# Side-chain preferences of a nanobody modelled against DegU

The site examined on the bacterial transcriptional regulatory protein DegU posed a problem of mixed chemistry. Its helices and loops presented charged and polar side chains, small nonpolar patches, and several glycines that offered only backbone. A binder had to fit this uneven surface while compensating the polar groups it covered for their lost hydrogen bonds to water. All structures and binding outcomes here were predictions, with no measurements behind them.

Target sequence: MRVVIAEDQVLLREGLARLFVDGGHEVVAAVGDADHLLATVGGHRPDLVVVDIRMPPSFTDEGARAAREIKQVHPEVGVLVLSQHIETTHAVELVTLGGFGYLLKDRVLDVGEFLGAAQRVAAGGSALDPQVVAQLVSPAGGQGPLAELSEREREVLKLMAEGLTNTGIAKRLYLSERTVEAHVRHVLMKLRLPEGEDGHRRVLAVLAHLRETPVQ

Starting nanobody (VHH) sequence: EVQLLESGGGEVQPGGSLRLSCAASGFTVSSSNMSWYRQAPGKQREWVSTISPDGTTGYAESVKGRFTISRDNAKNTLYLQMSSLRAEDTAVYYCAKISVTRYGGGGGGRKEIYWGQGTLVTVKP

Predicted structure:
């Protein structure tokens, strides 16, 4: 796949570029700030943009804003956000757009999982770092509808949020696909999400889950 | 079934203005990501502008401040208002509909771009 990287730290930027090249992918641009990133994406039309959430000039949320603009203007491009810390407000907002991933920078150390998540996002799927999902589904963060989920249903929701298909969830949990389908249905019903296409309902389930965890 | 028909191209002096239109059928413009692209002779097709269903717009750096994308939902038509035209704006301009379908549980989606036949804009030297 063709990749654009936006990361201000030179060593990490070069390391990410090496990881993608060694994985058989092409890095078509690598930049150090969020300025002109939207135009760079338009000019190269990559399969994936990897963007650091905090970049110059303010080091607050320039990468998250750029990610939102890219998803809105170039919906065919996957966006993978890297963050030093868990910042669930940005994750919630961006997951609604689809073709989006949010990983902690430490995930890069597990090359196989990192590239797997990147490929899923590039193909239009979603990826959330397991540590982000764990924080969002914990009893402290899961007040309201999330408190009604069984332990198995929480596991299924976690894997849905990581972007696994029902087949992938079934393999991970050693369950039949029909059993996984039943768990997914119960999760969606307990979250009281609107009726719609199965893919749309799963995205709405992730959004409802994440919106109940305010980021202050 | 999806059809896009561009019009409004022609010859113009430097500094001049044109408005391109894209009449759409087989889908609703207001609920789609709609874009303009252009292709100059001997060059790759390049992105010019996009308007999303919620009205968010984006522009390539080379046209920002000079071009305006808009739509008329009642006429199901996309527009590109071009002003302060330069010789480097000479190209065939294409209307595009971008369609992205997501599947539940991850595993990817389908990405499709529908193109019109194009309309030629020539800015005289």
């Amino acid at each position: 796949m063709r990749v654009v990287i936006a990361e201000d730290q030179v060593l990490l930027r070069e390391g990410l570029a090496r990881l993608f090249v060694d994985g058989g992918h092409e890095v078509v641009a690598a930049v150090g700030d969020a300025d002109h990133l939207l135009a760079t994406v338009g000019g190269h039309r990559p399969d994936l943009v990897v963007v650091d959430i905090r970049m110059p000039p303010s080091f607050t949320d320039e990468g998250a804003r750029a990610a939102r603009e890219i998803k809105q203007v170039h919906p065919e491009v996957g966006v993978l956000v890297l963050s030093q810390h868990i910042e669930t407000t940005h994750a919630v907002e961006l997951v609604t757009l689809g073709g989006f991933g949010y990983l902690l920078k430490d995930r890069v150390l597990d090359v196989g999982e990192f590239l797997g998540a990147a490929q899923r996002v590039a193909a239009g799927g979603s990826a959330l770092d397991p540590q982000v999902v764990a924080q969002l589904v914990s009893p402290a963060g899961g007040q309201g509808p999330l408190a009604e989920l069984s332990e198995r249903e929480r596991e299924v929701l976690k894997l849905m949020a990581e972007g696994l298909t029902n087949t992938g969830i079934a393999k991970r949990l050693y369950l039949s696909e029909r059993t996984v389908e039943a768990h997914v249905r119960h999760v969606l019903m307990k979250l009281r999400l609107p009726e719609g296409e199965d893919g749309h309902r799963r995205v709405l389930a992730v959004l409802a889950h994440l919106r109940e965890t305010p980021v202050q | 079934e999806v059809q896009l028909l561009e019009s409004g191209g022609g010859e113009v002096q430097p500094g001049g203005s044109l408005r391109l239109s894209c009449a759409a059928s087989g889908f609703t413009v207001s609920s789609s990501n709609m874009s303009w692209y252009r292709q100059a002779p001997g060059k790759q097709r390049e992105w010019v502008s996009t308007i999303s269903p919620d009205g968010t717009t984006g522009y390539a750096e080379s046209v920002k401040g000079r071009f305006t994308i808009s739509r008329d939902n009642a006429k199901n038509t996309l527009y590109l208002q071009m002003s302060s035209l330069r010789a480097e704006d000479t190209a065939v301009y294409y209307c595009a509909k971008i369609s992205v379908t997501r599947y539940g549980g991850g595993g990817g989606g389908r990405k499709e771009i529908y193109w019109g036949q194009g309309t030629l804009v020539t800015v005289k030297p």

Residues were numbered sequentially along each chain, without an antibody numbering scheme. Initially, the nanobody's CDR1, CDR2 and framework Trp47 lay against target Gln72 to Pro75, while CDR3 reached target Pro75, Glu76, Gly98, Ala122 and Ala123. Each mutant was made from, and compared with, the best design so far, called the baseline.

## R102L

Replacing CDR3 Arg102 with leucine made the nanobody less likely to bind, by the model. Arginine had rested against target Gly98, but the mutant could not be placed reliably, so its contacts were unknown. Leucine may have lacked the reach or polarity this position needed. The starting design remained the baseline.

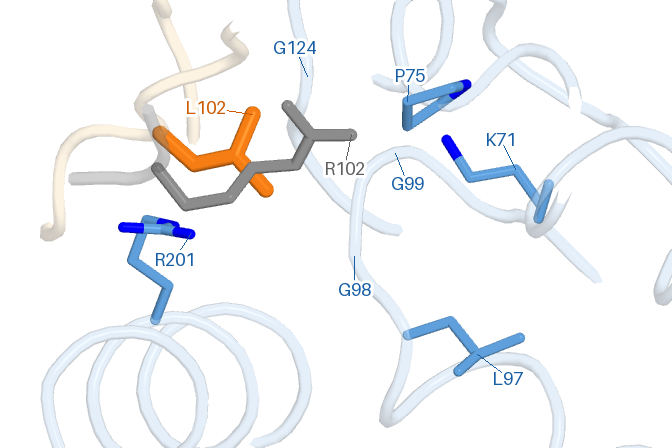
R102L is shown near target Lys71, Pro75 and Gly98, with the old side chain in gray, the new one in orange and target residues in blue. The close-ups each come from a single predicted structure, whose polar contacts are dashed; the text goes by what most predictions agree on, which may be fewer bonds.

## R102Y

With tyrosine at the same position, the model judged binding more likely. Tyr102 kept the contact with target Gly98, extended it to Gly99 and Gly124, and hydrogen-bonded to target Lys71 and the Pro75 backbone. Glycines leave room for a flat ring to approach the main chain, so tyrosine probably gained by combining close packing with a polar tip. This mutant became the baseline.

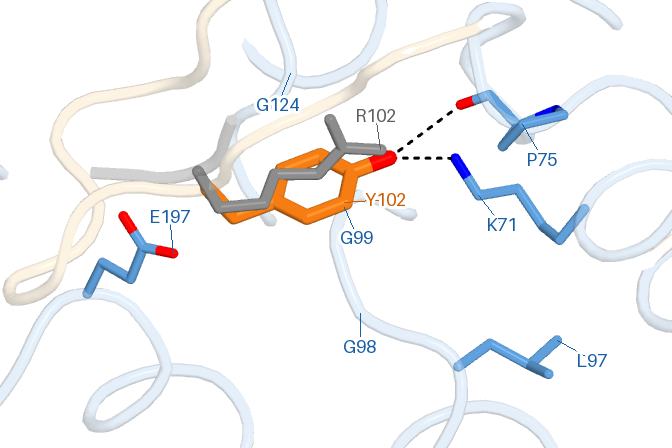
R102Y is shown among target Lys71, Pro75, Gly98, Gly99 and Gly124.

## S52T

The CDR2 mutation S52T left the nanobody far less likely to bind in the model. Ser52 had only grazed target Gln72, and no dependable arrangement emerged with threonine. The extra methyl group may have crowded a tight space, although the contacts did not explain so large an effect. Serine was retained.

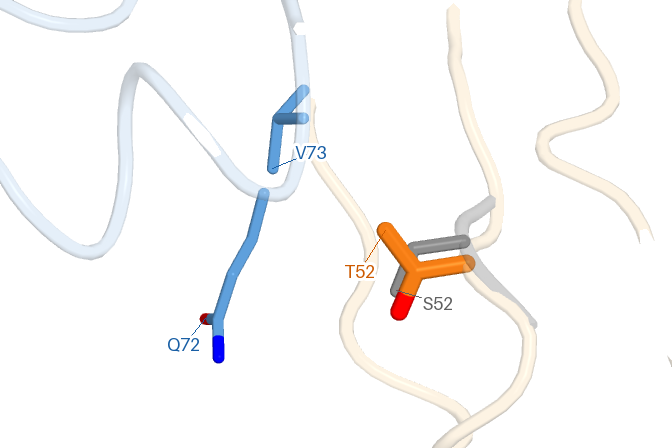
S52T is shown beside target Gln72 and Val73.

## N33T and G105P

Together, N33T in CDR1 and G105P in CDR3 raised the predicted likelihood of binding. Thr33 stayed against target Pro75 but gave up asparagine's hydrogen bond to the target Gln72 backbone. Pro105 settled onto target Gly163 and His200, which glycine had merely brushed, and binder Trp47, Ser52 and Thr56 gained packing around target Gln72 and Val73. Proline may have stiffened the glycine-rich loop, but neither mutation could be credited separately. Both entered the baseline.

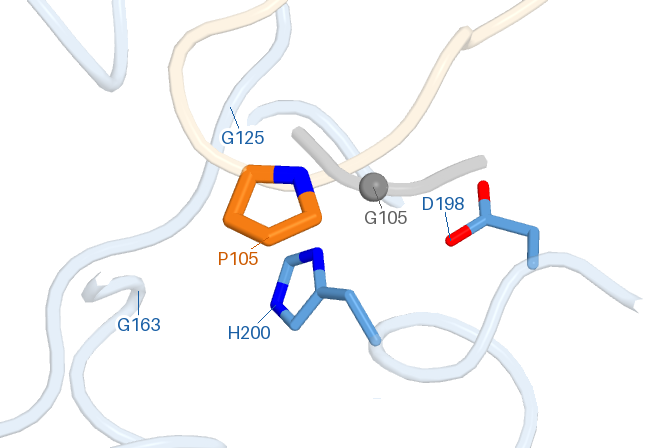
G105P is shown near target Gly163 and His200, with the old binder laid onto the new pose.

## Y59V

Binding became less likely, according to the model, when CDR2 Tyr59 was changed to valine. Both residues made only marginal contact with target Ala39. Elsewhere, binder Trp47 and Thr56 lost their packing against target Val73 and Gln72, and binder Glu61 lost a hydrogen bond to target His36. Tyrosine, which was kept, may therefore have supported neighbouring parts of the binding surface.

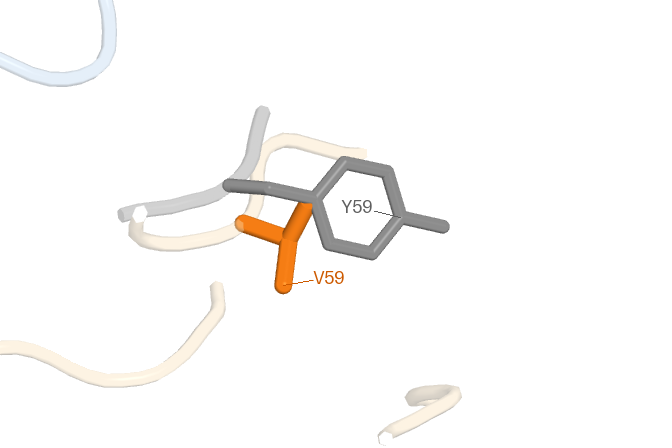
Y59V is shown with no target residue close enough to be drawn.

## G109K

The CDR3 mutant G109K was far more likely to bind, by the model. Glycine had formed a main-chain hydrogen bond with target Ala123. Lysine instead bonded to the backbone of target Glu76 and Ala122 and lay along Ala123 and Gly124. Its long chain and terminal amine seemed well suited to crossing small residues and reaching carbonyl oxygens.

Binder Lys111 lost its own bond to the Glu76 backbone, but binder Asp54 and Thr56 gained contacts with target Gln72 and Glu69, respectively, and binder Pro105 formed a main-chain hydrogen bond with target Ser126. G109K was carried forward.

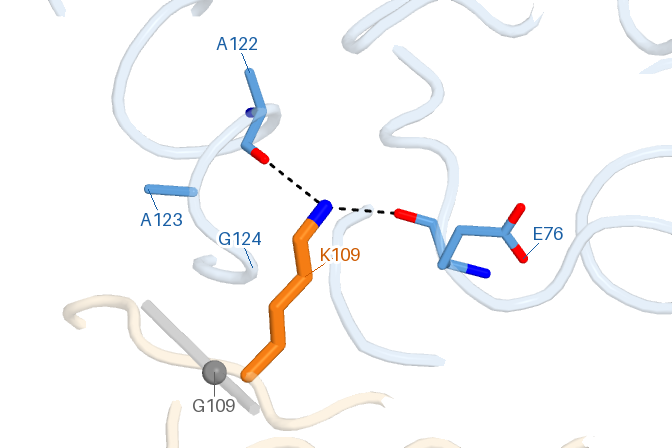
G109K is shown with target Glu76, Ala122, Ala123 and Gly124.

## S52K and V100T

Combining S52K in CDR2 with V100T in CDR3 sharply reduced the modelled likelihood of binding. In the baseline, Ser52 lay against target Gln72, and Val100 against target Pro75 and Glu76. The mutant had no trustworthy placement. Lysine may have been too large, in keeping with S52T, or threonine too polar for the proline contact. Neither was adopted.

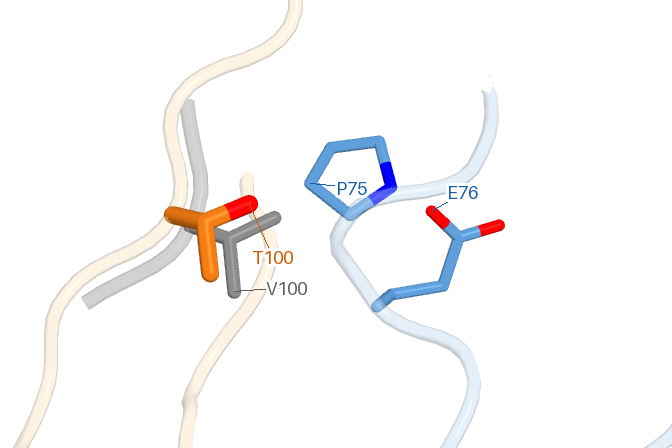
V100T is shown beside target Pro75 and Glu76, with the mutant laid onto the earlier design's pose.

## G58L

The model rated the CDR2 mutant G58L far less likely to bind. Glycine had scarcely reached target Leu38 and Val73, whereas leucine pressed against target Glu69 and Gln72. Meanwhile, binder Thr33, Trp47 and Ser52 lost their respective contacts with target Pro75, His74 and Gln72. The added bulk apparently shifted the nanobody, buying local contact at the expense of the wider fit. The baseline stood.

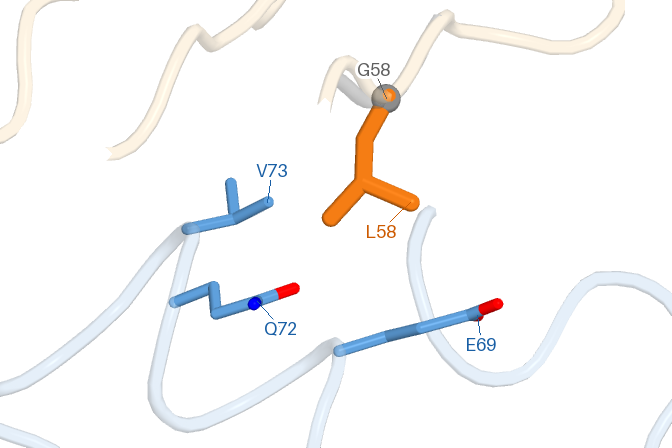
G58L is shown near target Glu69, Gln72 and Val73, with the old binder laid onto the new pose.

## K111E

Reversing a CDR3 charge with K111E left the predicted likelihood of binding essentially unchanged. Lysine's salt bridge to target Glu76 gave way to two neighbouring negative charges, although packing there persisted, and binder Pro105 lost contact with target Val203. The salt bridge seemed to contribute little, perhaps because water screened the charges. Lys111 stayed in the baseline.

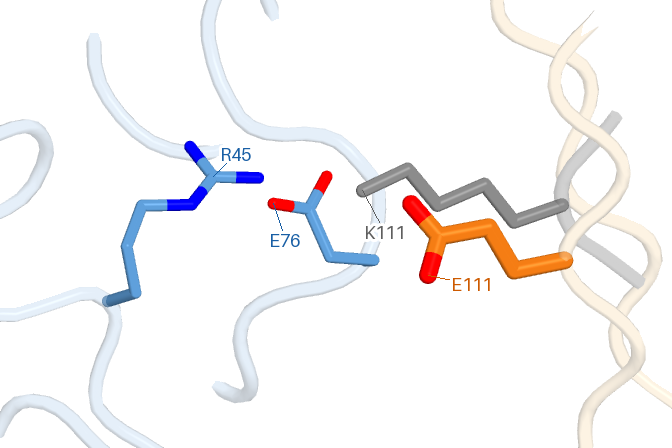
K111E is shown with target Arg45 and Glu76.

## P105T

The CDR3 mutant P105T was about as likely to bind as the baseline, by the model. Threonine lost proline's packing against target Gly163, Gly199 and Val203 but preserved the main-chain hydrogen bond with target Ser126. This suggested that neither the ring's rigidity nor its packing was essential in this background. With nothing gained, proline was kept.

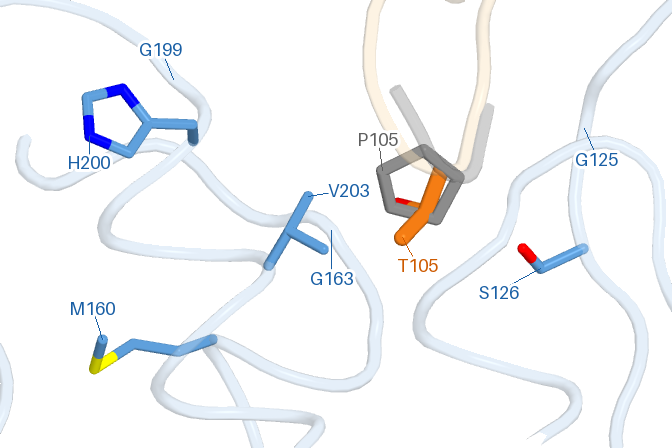
P105T is shown among target Ser126, Gly163, Gly199 and Val203.

## Y102R and P105I

Pairing Y102R with P105I in CDR3 made binding less likely in the model. Arg102 still bonded to the target Pro75 backbone, but it lost target Gly98 and His200 and placed a positive charge beside target Lys71, formerly a hydrogen-bond partner. Ile105 retained proline's contacts except target Gly199, while binder Trp47 left target Val73. Charge repulsion was a plausible cause, though it was not isolated, and the pair was set aside.

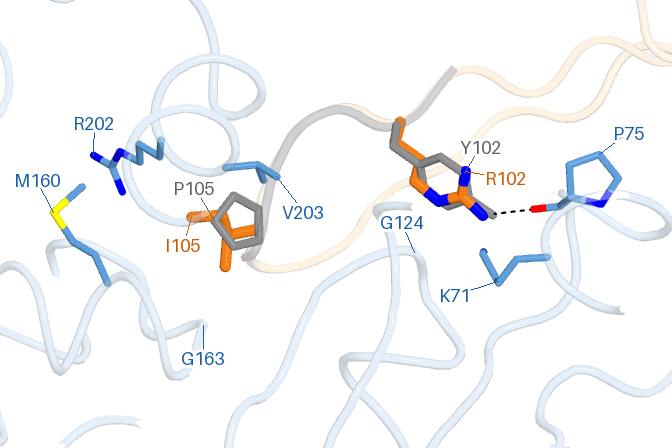
Y102R and P105I are shown with target Lys71, Pro75, Gly124, Gly163 and Val203.

## T33L

Leucine in place of CDR1 Thr33 gave a mutant that the model found far less likely to bind. Both side chains touched target Pro75, but binder Trp47, Asp54 and Pro105 lost their respective contacts with target Val73, Gln72 and Val203. Since asparagine and threonine had both been accommodated, these scattered losses suggested that the bulkier leucine disturbed the nanobody's seating. Threonine remained.

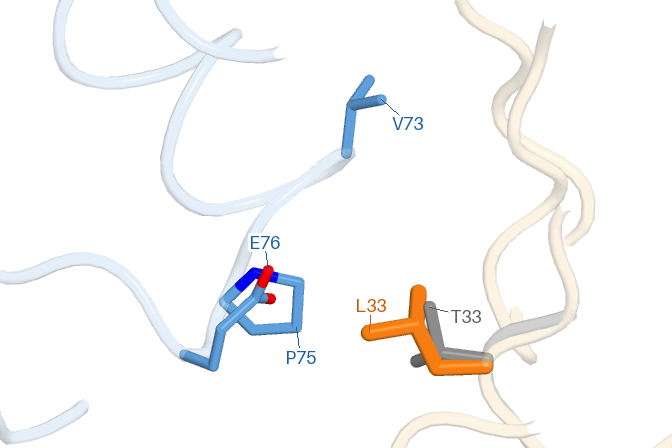
T33L is shown near target Val73, Pro75 and Glu76, with the old binder laid onto the new pose.

## Y102S

Shortening CDR3 Tyr102 to serine lowered the computed likelihood of binding. Both of tyrosine's hydrogen bonds disappeared, and its packing shrank to a glancing contact with target Gly124. Binder Lys109 gained a main-chain bond to target Ala123, but binder Pro105 left target Val203 and binder Lys111 lost its salt bridge. A hydroxyl appeared insufficient without the ring that carried it to its partners, and the baseline was unchanged.

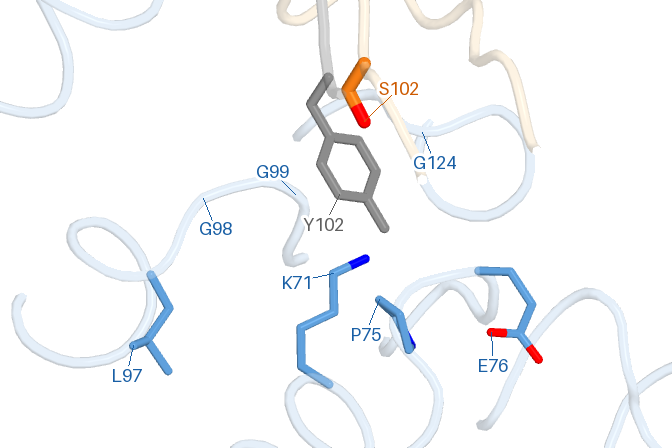
Y102S is shown among target Lys71, Pro75, Gly98, Gly99 and Gly124.

## Y103E and K109Q

The CDR3 double mutant Y103E and K109Q was less likely to bind, by the model. Tyr103 had skimmed target Glu197, Gly199 and His200, whereas glutamate made no lasting contact. Gln109 still lay along target Ala123 and Gly124 but lacked lysine's hydrogen bonds. Binder Tyr37 gained contact with target Arg45, while binder Trp47, Asp54 and Thr56 each lost packing. Either the missing amine or an acid near target Glu197 could have contributed. Neither mutation was kept.

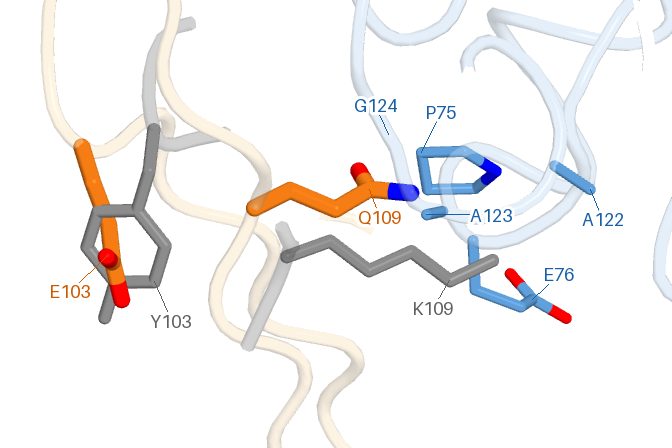
K109Q and Y103E are shown with target Glu76, Ala122, Ala123 and Gly124.

## Y103S and K109V

With Y103S and K109V at the same positions, predicted binding became far less likely. The complex was too uncertain for new contacts to be assigned. Valine's short, nonpolar side chain could not have reproduced lysine's bonds to the target Glu76 and Ala122 backbone, though removal of the lightly engaged Tyr103 ring may also have mattered. The baseline was retained.

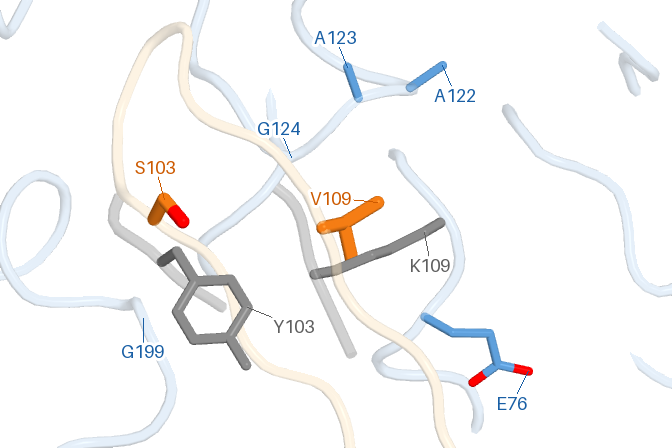
K109V and Y103S are shown with target Glu76, Ala122, Ala123 and Gly199.

## Y102R and G104A

Introducing Y102R alongside G104A in CDR3 made the nanobody far less likely to bind, in the model's estimate. Of tyrosine's contacts, arginine kept only target Gly98. Ala104 lost glycine's backbone hydrogen bond to target His200 and hardly touched it. Target Val73 lost contact with binder Trp47 and gained it with binder Thr56. Alanine may have restricted the loop and compounded the loss of tyrosine, but it was not tested alone. Both mutations were dropped.

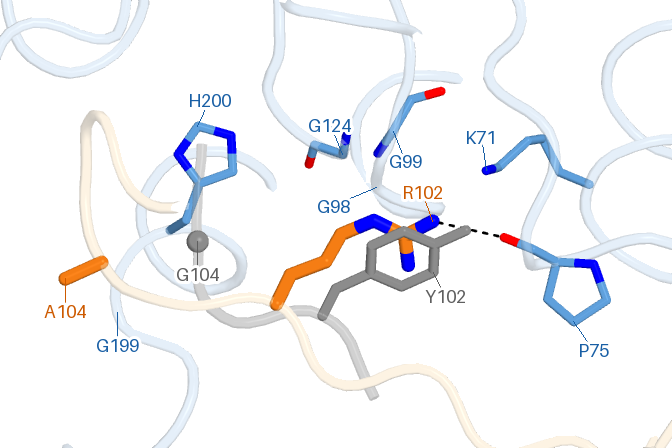
Y102R and G104A are shown with target Lys71, Pro75, Gly98 and His200.

## Y103N and G106T

The CDR3 mutations Y103N and G106T made no appreciable difference to the modelled likelihood of binding. Asn103, like tyrosine, only brushed target His200. Thr106 exchanged glycine's main-chain bond to target Gly163 for faint contacts with target Arg120 and Gly125, while binder Tyr102 gained packing against target Leu97. Both positions seemed tolerant, although opposing effects could have cancelled. The baseline was not replaced.

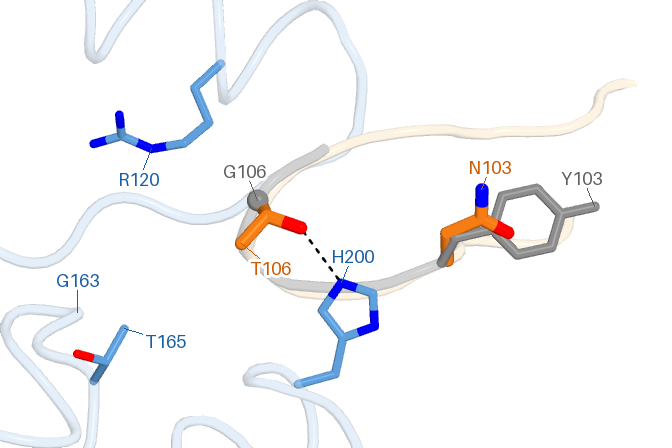
G106T and Y103N are shown near target Arg120, Gly163, Thr165 and His200.

## The design carrying N33T, R102Y, G105P and G109K

The best design overall carried N33T, R102Y, G105P and G109K. By the model, it was far more likely to bind than the starting nanobody, and its interface was predicted with confidence.

Final sequence: EVQLLESGGGEVQPGGSLRLSCAASGFTVSSSTMSWYRQAPGKQREWVSTISPDGTTGYAESVKGRFTISRDNAKNTLYLQMSSLRAEDTAVYYCAKISVTYYGPGGGKRKEIYWGQGTLVTVKP

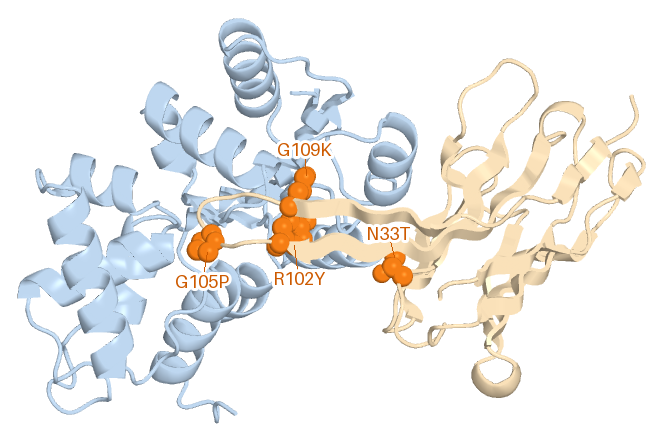
The final complex is shown with DegU in pale blue, the nanobody in pale orange and the side chains that differ from the start as orange spheres.

The predictions favored a binder whose CDR3 side chains reached the exposed backbone of DegU. Binder position 102 was best served by tyrosine, with its ring against the target's glycines and hydrogen bonds to target Lys71 and Pro75. Position 109 favored lysine, a long, positive donor for the target Glu76 and Ala122 carbonyls. Main-chain bonds from binder residues 104 to 106 and 108 extended this region, though threonine was tolerated at 105, as was charge reversal at 111.

Around target Gln72 to Pro75, the predictions favored a close fit, with compact binder residues Thr33, Ser52 and Gly58, packing from Trp47 and Val100, and Tyr59 in apparent support. The changes to avoid were added bulk at binder positions 33, 52 and 58, valine at 59, and leucine, serine or arginine at 102. Replacing Val100 or Gly104, or exchanging Lys109 for glutamine or valine, also warranted caution, although that evidence came only from paired mutations.